Client: How does a small protein grip a surface where aromatic and greasy side chains lie beside charged ones? My target is a histone acetyltransferase from Tatumella, possibly just one domain.

Target: MAVKYQKVDPQMDLFEVYKEHMQPFIQDLFGWDEQFQKQGFSRALRREDFRWVIIDDVKAGIIHRQAENENIKISLLVIFRQFQRRGYGYRLMTSLVDSTGAGKTLTWNCLKNNVPALALYDKIEATERTETDYFYCYTYQNPRLVRNQ

Starting minibinder: SELEELIDQLLGYKDKLEYILEVAEEYDDKDEALEISKIFIETMEKIIEEILEAIEDDDDDELEEKKKQLKRYVKYLKFWEENSGHFSVSEK

A model of the two together, with the target as the first chain:
Amino acid sequence: MAVKYQKVDPQMDLFEVYKEHMQPFIQDLFGWDEQFQKQGFSRALRREDFRWVIIDDVKAGIIHRQAENENIKISLLVIFRQFQRRGYGYRLMTSLVDSTGAGKTLTWNCLKNNVPALALYDKIEATERTETDYFYCYTYQNPRLVRNQ
Amino acid sequence: SELEELIDQLLGYKDKLEYILEVAEEYDDKDEALEISKIFIETMEKIIEEILEAIEDDDDDELEEKKKQLKRYVKYLKFWEENSGHFSVSEK
């Protein structure tokens, strides 16, 4: 049942994975500009922070996450189409929540028009949900305090 | 006006990127994100220049086209800011 992570291959076209996943939602909100999206992607999502997500011994998707002080931020989470609707998204999110240590937080954002992803996140016991113009912003905070002190 | 508000937002992003580049030079940082930040700044300056030209030429059709371009570009900048903290100075 363990979720595992592996560095992506150097030749992998990560922007194409991002585009396939995000373009329908972005197009619907304010239109898709290929050049600007490529530039924003490259500026914001460093290649070294990407991992294959391995579930049931298959590369089921990719994730971008980075540590920010006491927080882990997920900026992209993709389950490939052929592995969708098998509970892999739920298993991945549950694994991320369960691995969030005491005194730490996990944050992720979801476009407001990404209905399938919002349905998944409704099942996750996030501590807080806020919003911006385009995103619902989720935070999970580990409720475990420093009880051993 | 809407145009003034959009230009103010664009200039706000431009100021943030210029500060990021100034900090990176102080720490001698180099990466692809910094080069793309320069491209964003150049694009912002070009958009403003084209708007000023349309106003000077009294070309209402061109001005409306450039306002649409400006509005879309500001939305793209806001999208990436909300998604990633794209325009914040960070210690990484």

Consultant: It has to cover the greasy patches while giving polar groups partners. All structures here, and all verdicts on binding, are computed rather than measured. Initially, binder helix 2 lies against target Q39, S42 and R43, while helix 3 brings F79 and W80 to a largely hydrophobic surface.

Client: Does the binder gain or lose affinity with F79Y and F87H?

Consultant: Neither; predicted affinity is about the same. Y79 keeps the ring's contacts with target I26, F30, L111 and F135, and adds a hydrogen bond to target Y18. H87 reaches target H21 and M22. These additions bring no net gain, so the start remains the current lead.

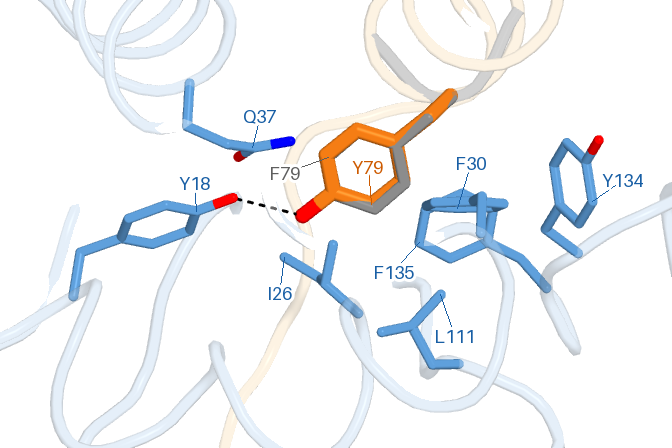
F79Y is shown with the old side chain gray, the new one orange, and target residues including Y18, I26 and F30 blue. Each close-up shows one of several predicted models, with close polar atoms joined by dashes; the description keeps to bonds found in a majority of the models.

Client: Does binding get worse or better with F79R and H86Q?

Consultant: Far worse, the prediction says, with no reliable placement of the binder. Putting a charge among F79's hydrophobic partners is a plausible cause, though H86's contacts with target R43 and A44 may also matter.

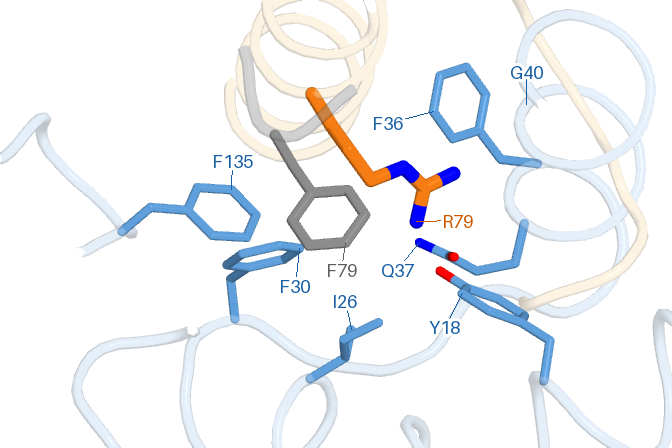
F79R is overlaid on the earlier pose, near target I26, F30 and F135.

Client: With L17I and I36V, does the binder hold on any differently?

Consultant: Yes, it is predicted to lose hold. Position 17 still grazes target R43, and V36 keeps target Q39, S42 and R43 as partners. However, binder F40 and L77 lose contact with target F36, perhaps through subtle repacking.

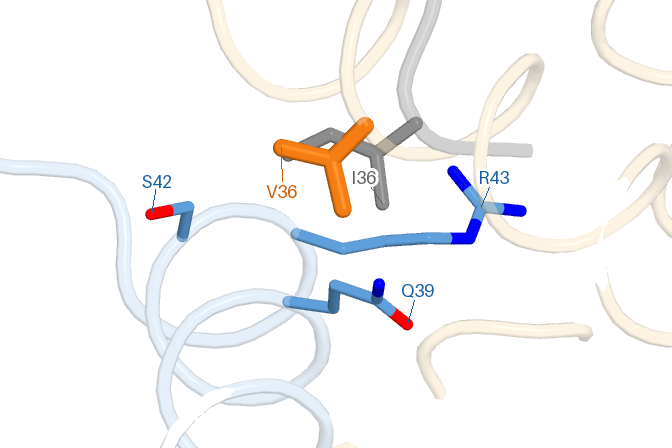
I36V is shown beside target Q39, S42 and R43.

Client: Is binding better after K78F and F79V, or not?

Consultant: No, it is computed to be far worse, and the bound arrangement is uncertain. Phenylalanine cannot reproduce K78's salt bridge to target D133, and valine probably cannot span the patch F79 covers. Either could be responsible.

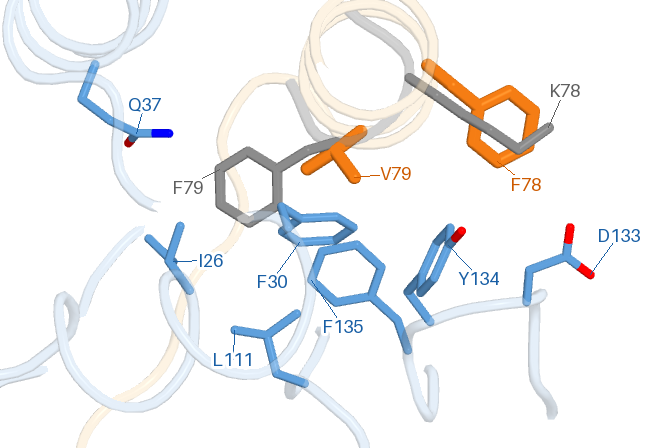
K78F and F79V are shown near target F30, D133, Y134 and F135.

Client: Do F40W and K92R gain or lose affinity?

Consultant: They gain predicted affinity, and this design becomes the current lead. W40 retains contacts with target F36, Q39 and R43, extends to G40, and hydrogen-bonds to Q39, something a phenylalanine side chain lacks the NH for. Binder E32 also gains a hydrogen bond to target S42. Position 92 makes no lasting contact, so W40 is the likelier contributor.

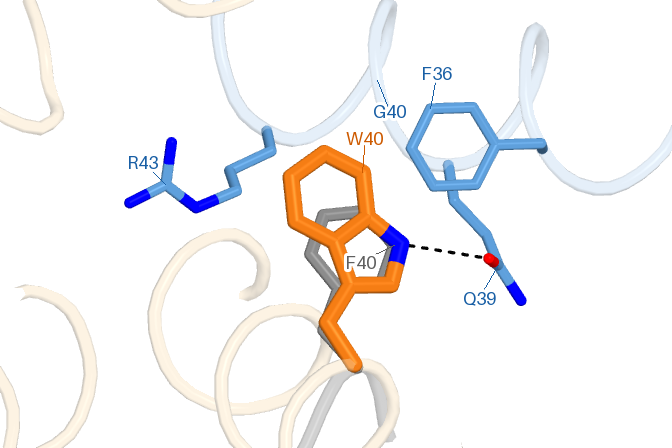
F40W is shown with target F36, Q39, G40 and R43.

Client: Is binding worse or better with I36L and F87Y?

Consultant: Much worse in the model. L36 keeps isoleucine's partners, but Y87 leaves target R43, the binder shifts, and hydrogen bonds to target S42 and the D133 backbone disappear. The two mutations' effects cannot be separated.

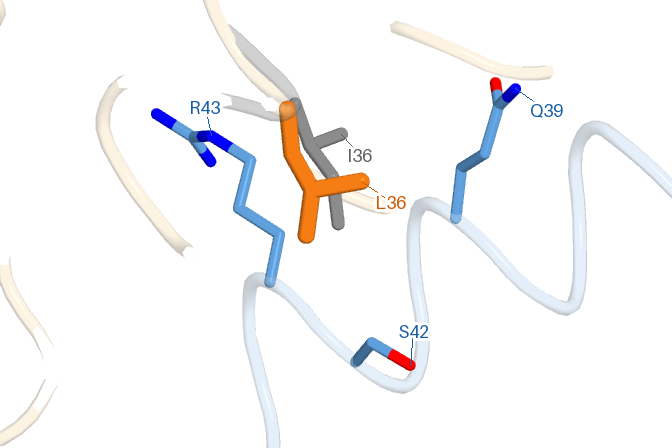
I36L is shown against target Q39, S42 and R43.

Client: If we pair I36L with Y76V, does the hold change?

Consultant: Yes, the predicted hold weakens. Y76 in helix 3 touches target F30, D33 and F36, whereas valine reaches only F36. L36 loses target Q39, and binder W40 loses its hydrogen bond there. Both I36L designs fall behind, which casts suspicion on leucine's different branching.

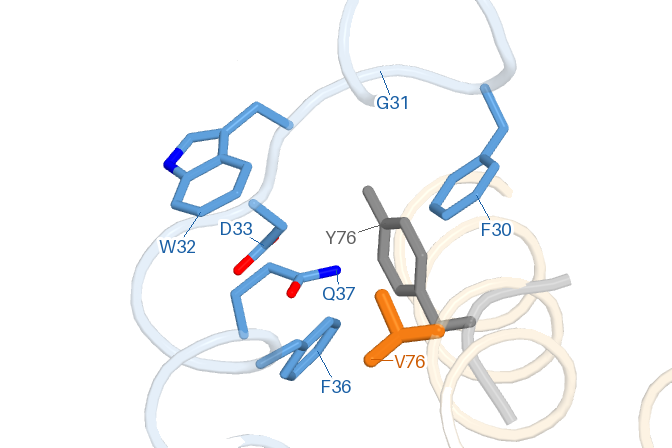
Y76V is shown near target F30, D33 and F36.

Client: Is binding better after L17A and I20E?

Consultant: No, it is predicted to be worse. Both helix 1 residues originally brush target R43. E20 now forms a salt bridge with it, while A17 loses touch. Removing hydrophobic bulk may cost the binder's fold more than the bridge repays.

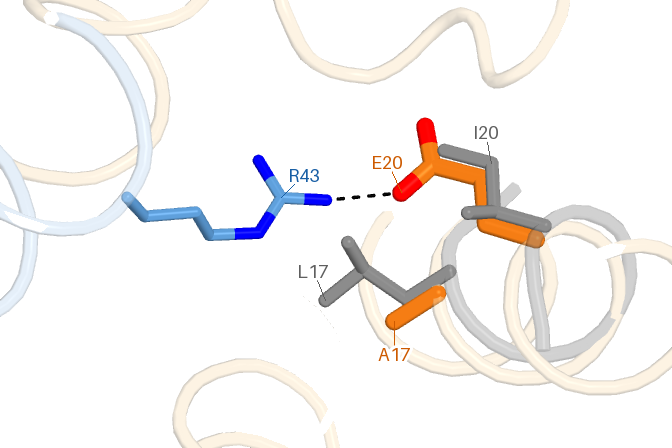
L17A and I20E are shown with target R43.

Client: Does I20E with A33Q gain or lose affinity?

Consultant: Neither; computed affinity is roughly conserved, and the current lead stays. The salt bridge to target R43 forms again, and Q33 rests against that arginine as alanine does, though the binder shifts. An added charge pair need not pay, perhaps because both charges must give up water.

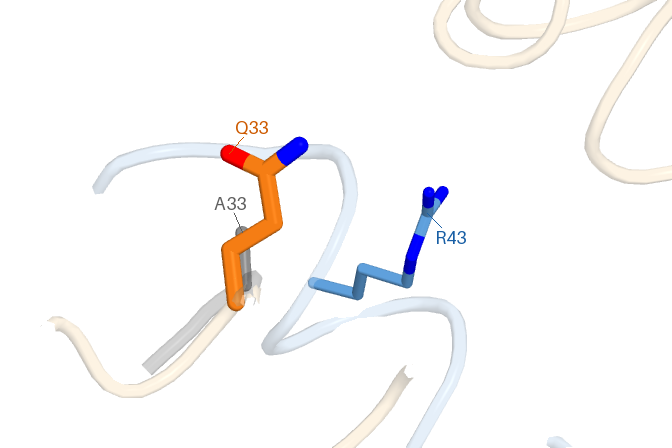
A33Q is shown beside target R43.

Client: Do E32L and S84W make binding worse or better?

Consultant: Far worse, by prediction, with no trustworthy complex. In the current lead, E32 hydrogen-bonds to target S42, and the backbone of S84 to target K73. Leucine's side chain cannot make the first bond, and tryptophan may crowd the second.

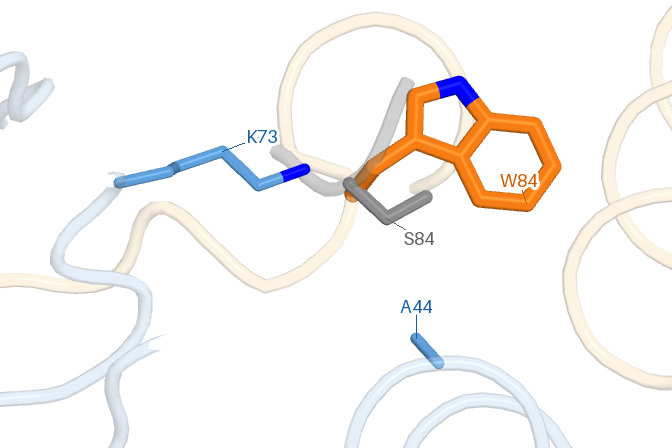
S84W is shown near target A44 and K73.

Client: With E32A and R92E, does the binder hold on differently?

Consultant: Not really; the modelled hold is similar, and neither mutation is kept. A32 gives up the bond to target S42, suggesting it is dispensable. Position 92 has no steady partner with either charge.

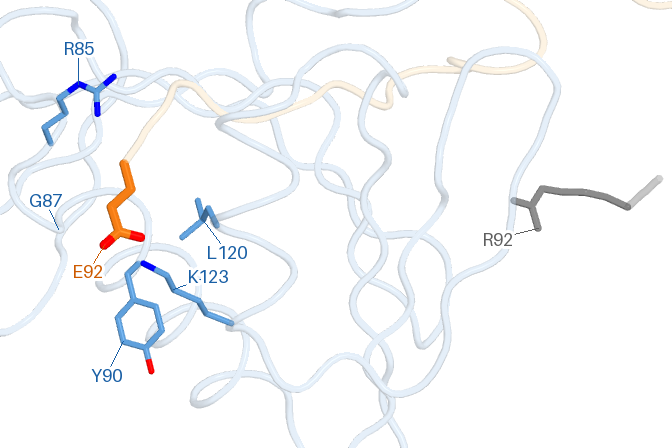
R92E is shown with the old binder overlaid on the new pose, alongside target R85, Y90 and K123.

Client: Is binding better after E32L and S84V, or not?

Consultant: No, it is expected to be far worse, again without a dependable pose. Since alanine is tolerated at 32, I suspect the replacement of small, polar S84 near target K73. Both serine replacements come with E32L, however, so leucine could also be at fault.

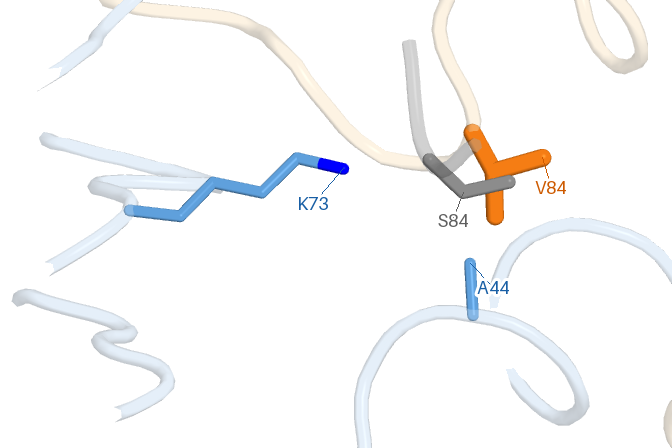
S84V is shown near target A44 and K73.

Client: Is affinity gained or lost with K75R and L77N?

Consultant: A large loss is predicted. R75 keeps target F30 and adds Y134, but N77 hardly reaches target F36, which leucine lies against. The binder shifts, and its A33 and I36 come off target R43. Making a hydrophobic contact polar seems the likelier cause.

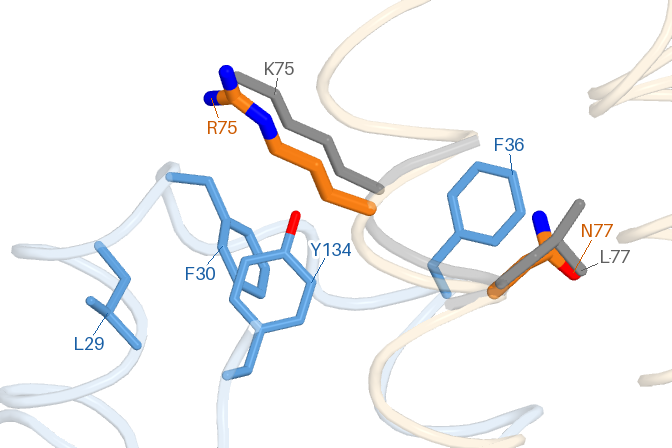
K75R and L77N are shown with target F30, F36 and Y134.

Client: Does binding get worse or better with A33P and N83V?

Consultant: Better, according to the model, and both join the current lead. P33 still meets target R43. V83 preserves the backbone hydrogen bond to target K73 and the contact with target F135. The contacts don't explain the gain, although valine may suit that aromatic neighbour and proline may stiffen the start of helix 2.

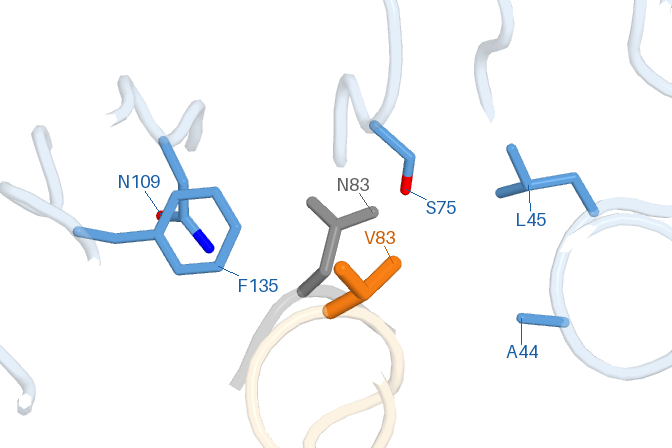
N83V is shown near target A44, N109 and F135.

Client: If we swap in R72N and Y76G, is the hold any different?

Consultant: Yes, it is predicted to hold on better, so both are kept. Position 72 only skims target F30 either way. Glycine surrenders most of tyrosine's packing, and binder K78 loses its salt bridge, while the backbone of binder K75 gains a hydrogen bond to target Y134. Having no side chain may let helix 3 settle in a way valine does not, but neither position 76 mutation appears alone.

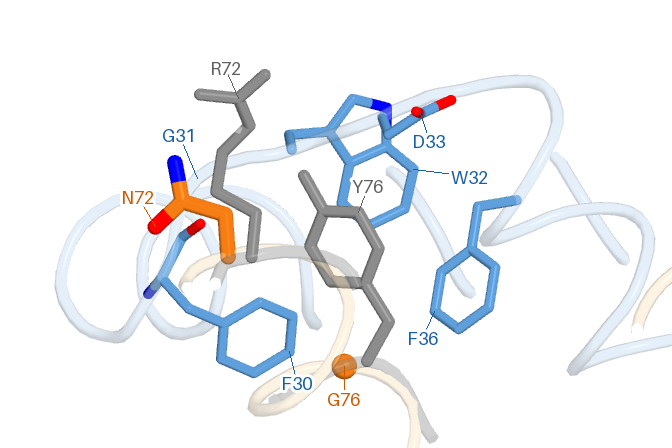
R72N and Y76G are shown near target F30, D33 and F36.

Client: Which design is best overall?

Consultant: This last one, predicted to bind far better than the start. It carries A33P, F40W, R72N, Y76G, N83V and K92R.

Final sequence: SELEELIDQLLGYKDKLEYILEVAEEYDDKDEPLEISKIWIETMEKIIEEILEAIEDDDDDELEEKKKQLKNYVKGLKFWEEVSGHFSVSER

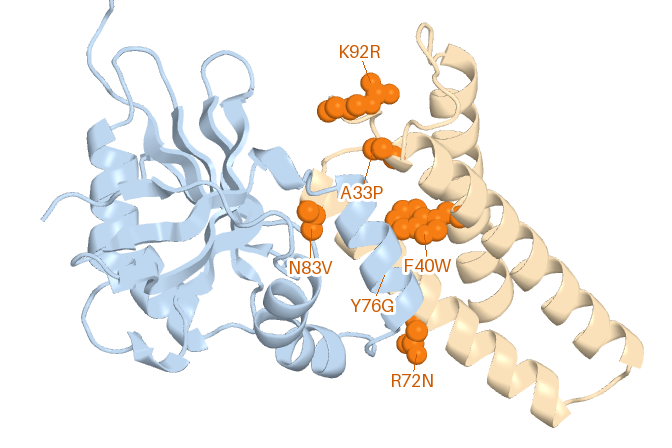
The final complex has the target pale blue, the binder pale orange, and side chains that differ from the start as orange spheres.

Client: What does this target want from a binder?

Consultant: The predictions favor an aromatic centre: binder F79, or possibly tyrosine, against target I26, F30, L111 and F135; binder W80 against target Y18, F36 and F41; and binder W40 hydrogen-bonding to target Q39. Around it, they favor nonpolar P33, I36, L77 and V83 on the binder, and G76 paired with N72. Binder S37 and E82 supply hydrogen bonds to target R43 and the T132 to Y134 loop, though, like W80, they are never varied.

Because mutations come in pairs, the cautions are inferences. In the binder, avoid a charged or small residue at 79, a polar one at 77, reshaping I36, and extra bulk at 84 combined with leucine at 32. Overall, the predictions favor well-fitted hydrophobic packing over added salt bridges.